Q: The target is a bacterial YdhG-like domain-containing protein, possibly just one domain of it: MERVPQSIDDYIVQFPPETQKILQQVRETIKQAAPQAKEVISYKMPAFKQKSILVYFAAYTKHIGFYPTGSGIEAFKQEFENFKWSKGAVQFPISQPMPLGLIARITKFRVEQDSIKK

The starting binder is a nanobody: EVQLVESGGGLVQPGGSLTLSCAASGFTDDFGLMAWYRQAPGKKRELVAYIIFGDVIDYMDSVKGRFTISRDNAKNSVYLQMNSLRAEDTAVYYCAKKDDEDLGEDPDDFAYWGQGTLVTVSS

A model of the two together, with the target as the first chain:
Amino acid sequence: MERVPQSIDDYIVQFPPETQKILQQVRETIKQAAPQAKEVISYKMPAFKQKSILVYFAAYTKHIGFYPTGSGIEAFKQEFENFKWSKGAVQFPISQPMPLGLIARITKFRVEQDSIKK
Amino acid sequence: EVQLVESGGGLVQPGGSLTLSCAASGFTDDFGLMAWYRQAPGKKRELVAYIIFGDVIDYMDSVKGRFTISRDNAKNSVYLQMNSLRAEDTAVYYCAKKDDEDLGEDPDDFAYWGQGTLVTVSS
Repeated sequence: MERVPQSIDDYIVQFPPETQKILQQVRETIKQAAPQAKEVISYKMPAFKQKSILVYFAAYTKHIGFYPTGSGIEAFKQEFENFKWSKGAVQFPISQPMPLGLIARITKFRVEQDSIKK
Repeated sequence: EVQLVESGGGLVQPGGSLTLSCAASGFTDDFGLMAWYRQAPGKKRELVAYIIFGDVIDYMDSVKGRFTISRDNAKNSVYLQMNSLRAEDTAVYYCAKKDDEDLGEDPDDFAYWGQGTLVTVSS
């Protein structure tokens, strides 16, 4: 029976040490980009929330999934030349340096969208 | 106008299989959340499976290993393959959709629902 993680820490501890390091880097990057956001678990995934959820992220065997909503993908899709992506998701291979600068910029974009509105 | 239309329900014997289909039309964002819910007589509606962001999938415990949710982007459709059916799977099955902009709201509050398709598992 699969348990829902209680926190982002609880989510992260289930992975191998190298994946835990990457997850902590992504988490810290998002936290710094969205200092007013709260950490939550939604759909069994780590997420950061202000008025609405800004971004989700999750670890898989060979990549990190990053889910900044459809508008986050649309705004940055030109920078995904070397990544697999879809209308709501982009994958960052664990075998490559994690693009923390890009993650930060997408997160800041989502913060701005959330704050002016809706 | 936006619509969700379920099909594929029917009568099946225990151990049998059915494939439910949910055709979505009129939506501009196909990467939010699509879900299957079911409601048995006299019981509360319960989440069966969901697919979110087009590729993140989860199931309720009692159907894991027996049910498979999948998506066909070309047909704008979501499917529920139900195998090894049991009497407790008897219910009206509903397709539901939530746009990705609304994912941070109440996870059980879906804006769009189909009318349902009846699945009866009986010998």

Where does it sit?

A: On a patch made mostly of strands and loops. With each chain numbered sequentially, binder L33, Y50, I52 and L103 surround target Y43. Binder F53 lies against target M45, Y56 and Y67, and binder D58 forms a salt bridge with target K44. All structures and binding changes here are a model's predictions, not measurements.

Q: Does F53L with E101D improve predicted affinity?

A: No, predicted affinity drops. Originally, F53 in CDR2 covers target M45, Y56 and Y67, while E101 in CDR3 only brushes target T69 and S71. The mutant cannot be placed reliably. Leucine may cover that aromatic patch less well, though neither swap is isolated.

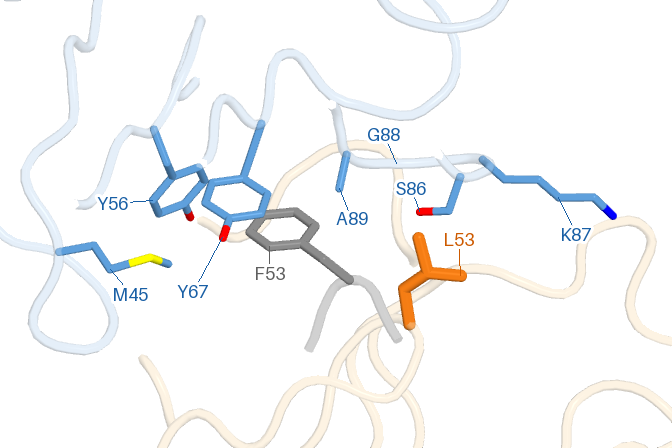
F53L overlaid on the earlier pose near target M45, Y56 and Y67, with the old side chain gray, the new orange and target residues blue. These views use one predicted model apiece and draw its polar contacts as dashes; the discussion ignores those that don't recur across predictions.

Q: With F53L and P107W, does the modelled binder become less sticky?

A: Yes, far less sticky in the prediction, with no dependable pose. Besides losing the F53 ring, it puts a bulky tryptophan where a CDR3 proline grazes target Y43, possibly disturbing that loop.

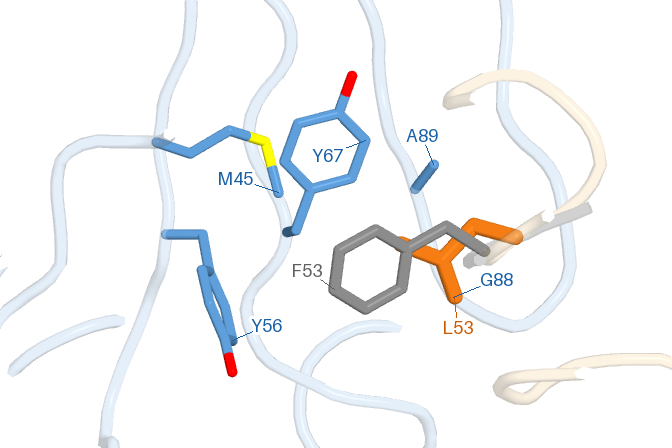
F53L overlaid on the earlier pose beside target M45, Y56 and Y67.

Q: Would Y50R tighten or loosen the predicted grip?

A: Loosen it, by the model's account. Y50 in CDR2 rests against target Y43 and hydrogen-bonds to its backbone. The mutant's placement is uncertain, so contacts cannot say why arginine does worse here.

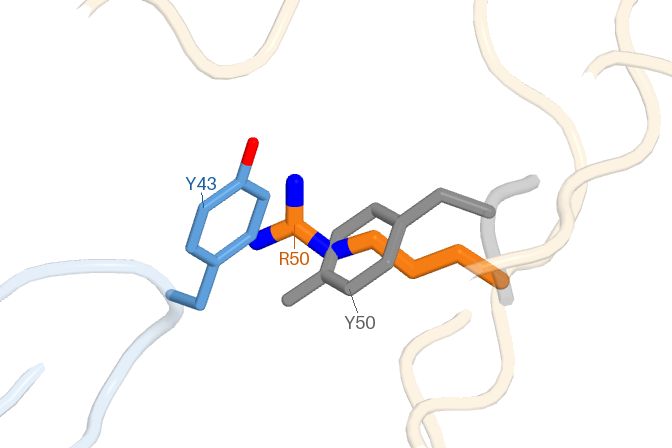
Y50R beside target Y43.

Q: Would V56N with G104D make the binder better?

A: Probably not; predicted binding looks unchanged, so the starting design remains the current lead. In CDR2, N56 keeps target M45 and trades packing against target Y67 for a hydrogen bond to Y60. In CDR3, D104 bonds to target I53's backbone, replacing glycine's bond to target K49. Losses elsewhere, including binder K64's salt bridge to target E2, may offset the gains.

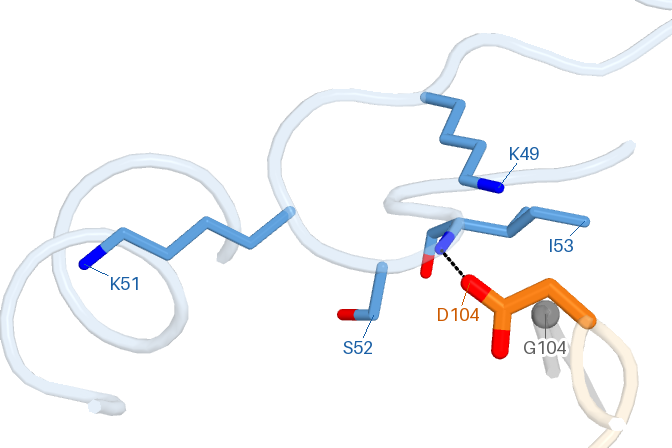
G104D near target K49, S52 and I53.

Q: How does D55E with G104D fare against the current lead?

A: It is predicted to fare better, and both swaps carry forward. D55 in CDR2 hardly reaches the target. E55, one carbon longer, lies against target Y60 and Y67 and hydrogen-bonds to H63, Y67 and Q91. Binder D104 again bonds to target I53. The extra reach plausibly matters, though the swaps come together.

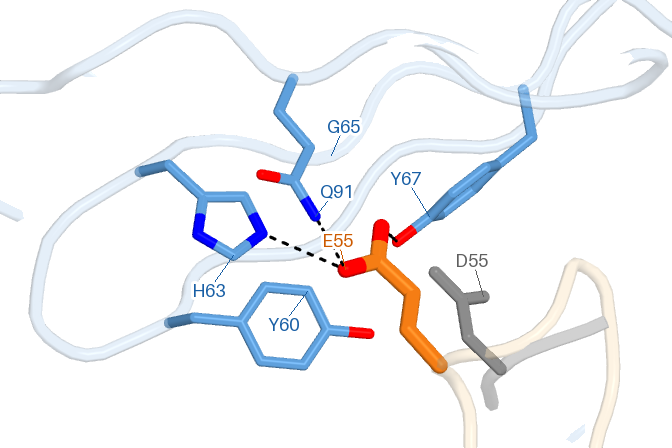
D55E among target Y60, H63, Y67 and Q91.

Q: Is the V56T, D58Y mutant modelled as tighter or looser?

A: It is modelled as far looser, without a trustworthy pose. Tyrosine removes the charge pairing with target K44, and threonine brings a hydroxyl to where valine touches target M45 and Y67. Either could hurt.

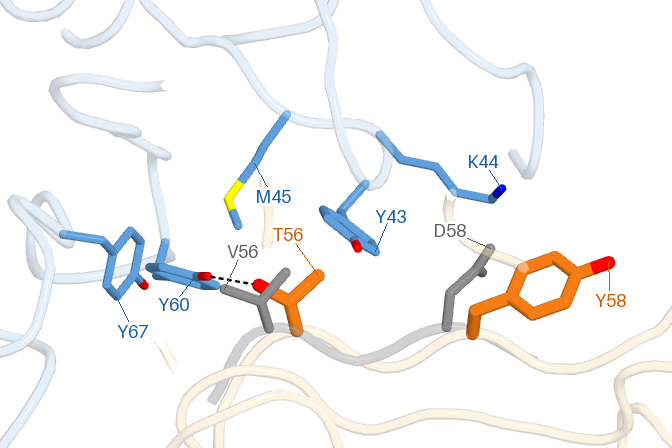
V56T and D58Y near target K44, M45 and Y67.

Q: Does D100E improve computed affinity?

A: Yes, computed affinity improves, and the swap joins the current lead. Either acid at this CDR3 position touches target T69 and bonds to the backbone of G70. A like-charge encounter between binder K64 and target K44 disappears, but the local contacts don't explain the gain.

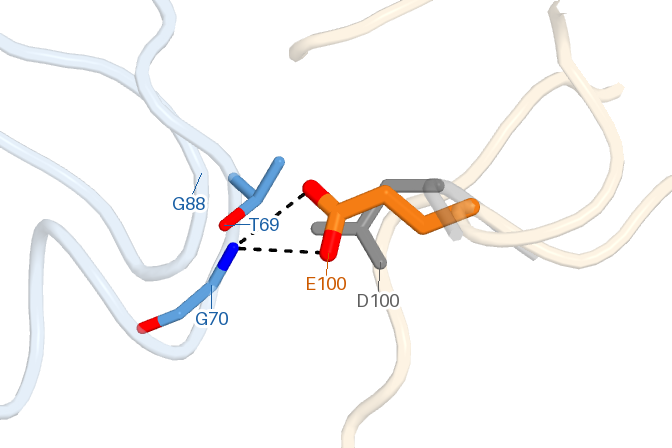
D100E beside target T69 and G70.

Q: With I52Y and D104Y, is the binder expected to be less sticky?

A: Yes, it is expected to be much less sticky. In the current lead, I52 in CDR2 leans on target Y43, and binder D104 holds target I53. Both swaps add bulk, which might crowd the interface, but the model settles on no clear pose and neither can be singled out.

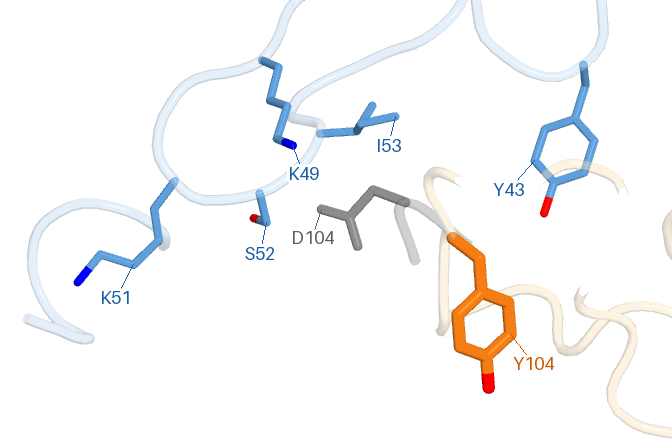
D104Y near target K49, S52 and I53.

Q: Would D29S, E55D and E100D tighten or loosen the modelled grip?

A: They are predicted to loosen it greatly. Shortening binder E55 forfeits its hydrogen bonds to target H63, Y67 and Q91, a likely cost. Binder D100 keeps its contacts but undoes a favorable swap, and S29 in CDR1 loses only a faint touch on target K87.

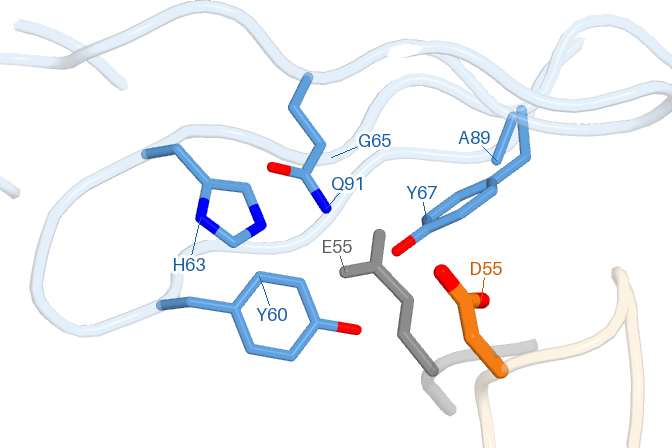
E55D near target Y60, H63, Y67 and Q91.

Q: Would L103V, D104Y and P107E make the binder better?

A: Probably, yes; predicted binding improves, and all three CDR3 swaps carry forward. Where D104 touches only target I53, Y104 spreads over I53, Y56, Y67, P68 and T69, bonding to the backbones of I53, Y67 and T69. Binder V103 still touches target Y43 and Y56, but its backbone bond moves from the first to the second. Binder E107 makes no lasting contact, while E105 and D106 gain salt bridges to target K117 and K49. The earlier setback with D104Y may therefore reflect I52Y or different loop neighbors.

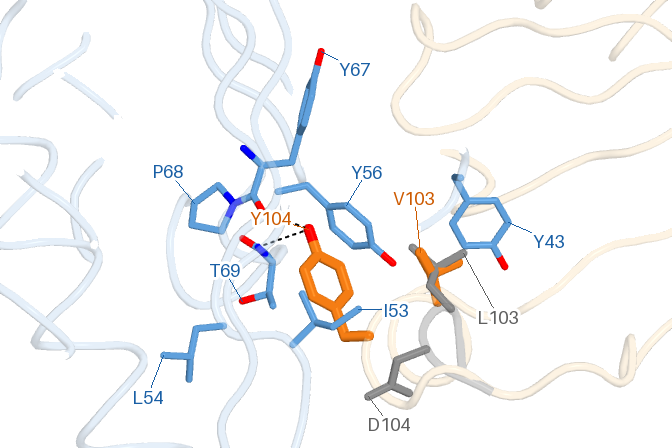
D104Y and L103V near target Y43, I53, Y56, Y67 and T69, with the old binder overlaid on the new pose.

Q: How does Y104D alone fare against the current lead?

A: Far worse in the prediction. Aspartate keeps only target I53, and the salt bridges to target K117 and K49 vanish. This isolates the tyrosine's importance: its ring seems to cover a broad surface while holding the loop where the neighboring acids can reach their lysines.

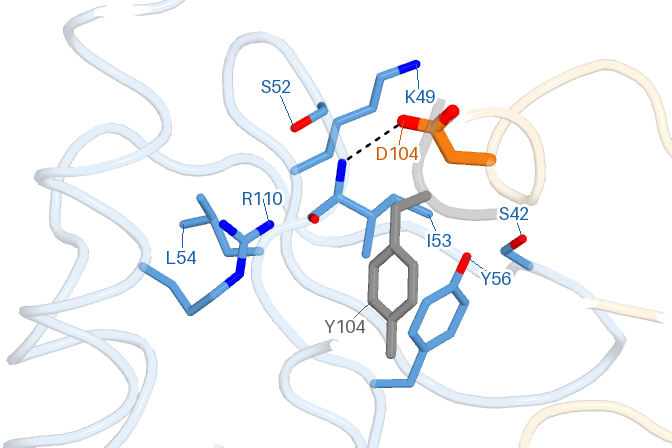
Y104D near target K49, I53 and Y56.

Q: Is the E55D, Y104G mutant predicted to bind more tightly or more loosely?

A: Much more loosely, according to the model. Binder D55 loses glutamate's hydrogen bonds, and G104 offers just a backbone bond to target Y56 in place of the ring's packing. Both CDR3 salt bridges go too. New contacts, such as binder E107 with target Y43, apparently cannot compensate.

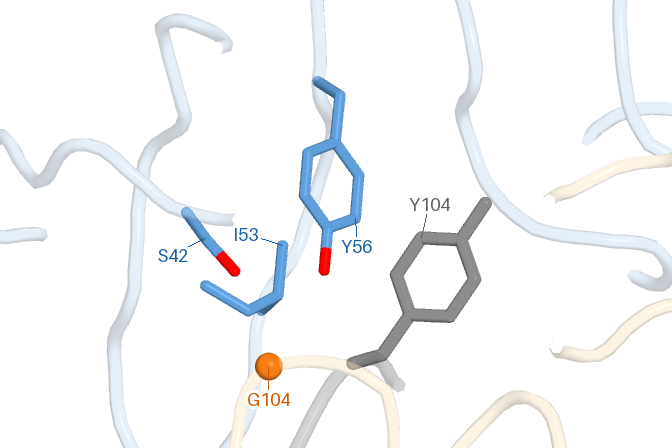
Y104G near target I53 and Y56, with the old binder overlaid on the new pose.

Q: Does D29Q with D30E improve predicted affinity?

A: No, predicted affinity is about steady, and the current lead stays. Binder position 29 grazes target K87 either way, and E30 gives up D30's contact with that lysine. This edge of CDR1 seems to contribute little.

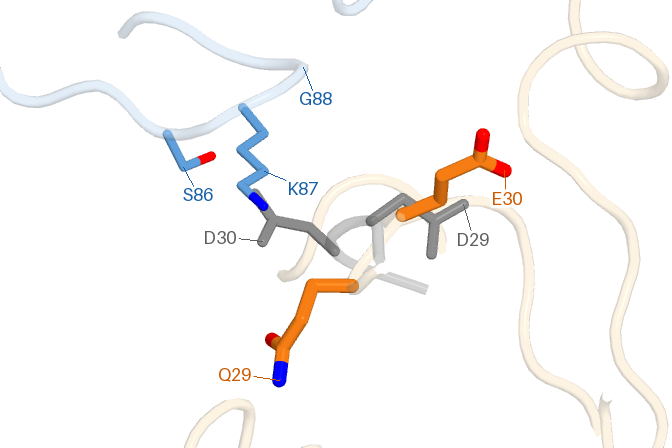
D29Q and D30E near target S86, K87 and G88.

Q: With E55D, V56I and Y104D, does the modelled binder become less sticky?

A: Yes, far less sticky in the model, and its pose shifts. Binder I56 keeps valine's contacts with target M45 and Y67, but D55 falls out of contact and D104 only skims target K49 and I53. Those two losses are the likelier causes.

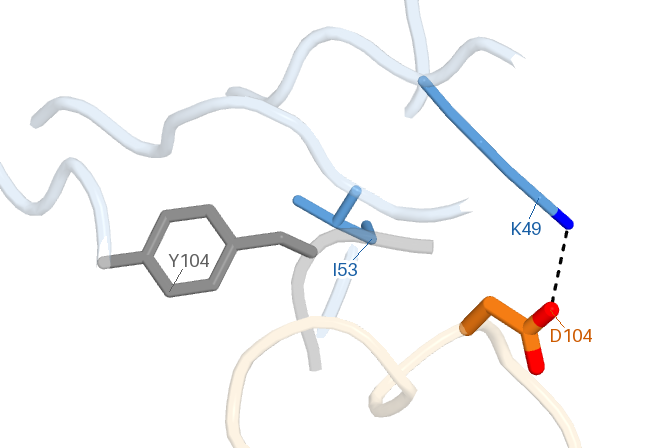
Y104D near target K49 and I53, with the old binder overlaid on the new pose.

Q: Would E100D with Y104G tighten or loosen the computed grip?

A: The computed grip loosens sharply. Binder D100 still holds target T69 and G70, but glycine cannot replace the ring, and both CDR3 salt bridges disappear again. Losing tyrosine probably dominates, though the shorter acid may add to the cost.

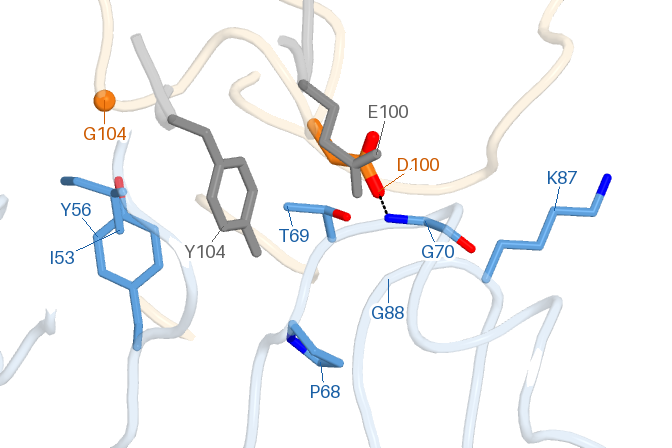
Y104G and E100D near target I53, Y56, T69 and G70.

Q: Would Y50S with Y104A make the binder better?

A: Probably not; predicted binding looks far worse. Binder S50 no longer reaches target Y43, A104 touches only target I53, and binder V103 lets go of target Y56. Small side chains seem to leave both patches uncovered.

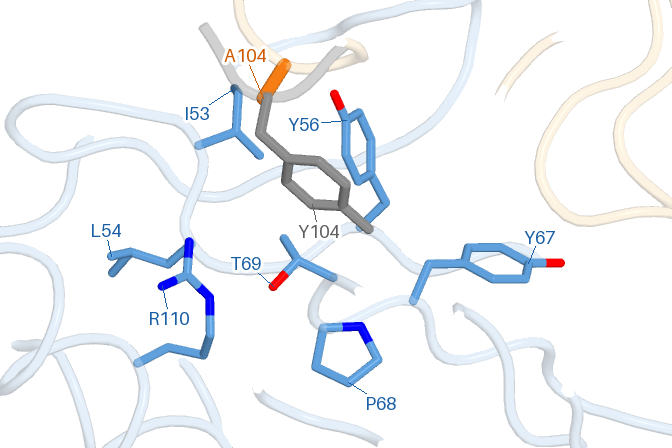
Y104A near target I53, Y56, Y67, P68 and T69.

Q: How does Y50R with V56N fare against the current lead?

A: It is predicted to fare better, and both swaps are kept. In the current lead, binder Y50 only rests against target Y43; R50 does so and also bonds to its backbone. Binder N56 keeps target M45 and exchanges contact with Y67 for a hydrogen bond to Y60. Y50R alone hurts the starting design, so its effect appears to depend on N56 or the other accumulated swaps.

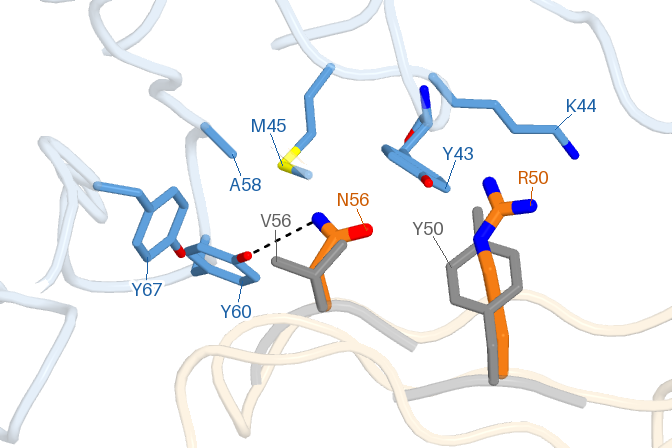
V56N and Y50R near target Y43, M45, Y60 and Y67.

Q: Which design comes out best overall?

A: That last mutant, carrying Y50R, D55E, V56N, D100E, L103V, G104Y and P107E. It is predicted to bind far better than the start, with a confidently modelled interface: EVQLVESGGGLVQPGGSLTLSCAASGFTDDFGLMAWYRQAPGKKRELVARIIFGENIDYMDSVKGRFTISRDNAKNSVYLQMNSLRAEDTAVYYCAKKDEEDVYEDEDDFAYWGQGTLVTVSS

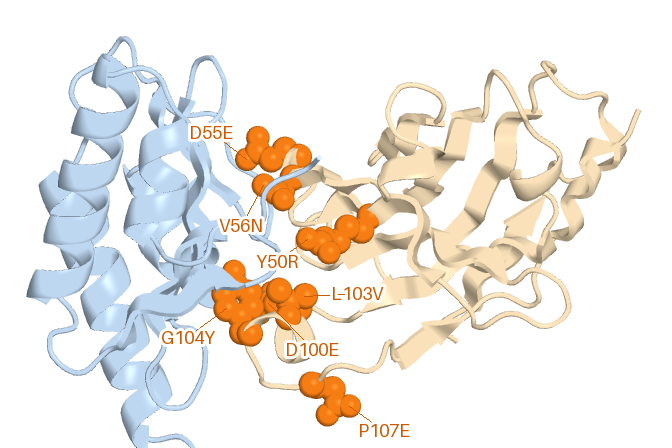
The final complex, with the target pale blue, the binder pale orange and side chains that differ from the start as orange spheres.

Q: What does this target want from a binder?

A: Most clearly, the predictions favor tyrosine at binder position 104, in a loop that also has V103 and E107, covering target I53, Y56, P68 and T69. They also favor glutamate at 55, long enough to reach target H63, Y67 and Q91, and glutamate over aspartate at 100. The best design keeps aromatic F53 against target M45, Y56 and Y67, and pairs acids at 58, 105 and 106 with target K44, K117 and K49. Binder R50 and N56 add hydrogen bonds, but are favored only as a pair in this improved setting.

The predictions argue against shortening E55 or putting aspartate, glycine or alanine in place of Y104. Mutants containing F53L, I52Y, Y50S, or V56T with D58Y also do poorly, though none of those swaps appears alone.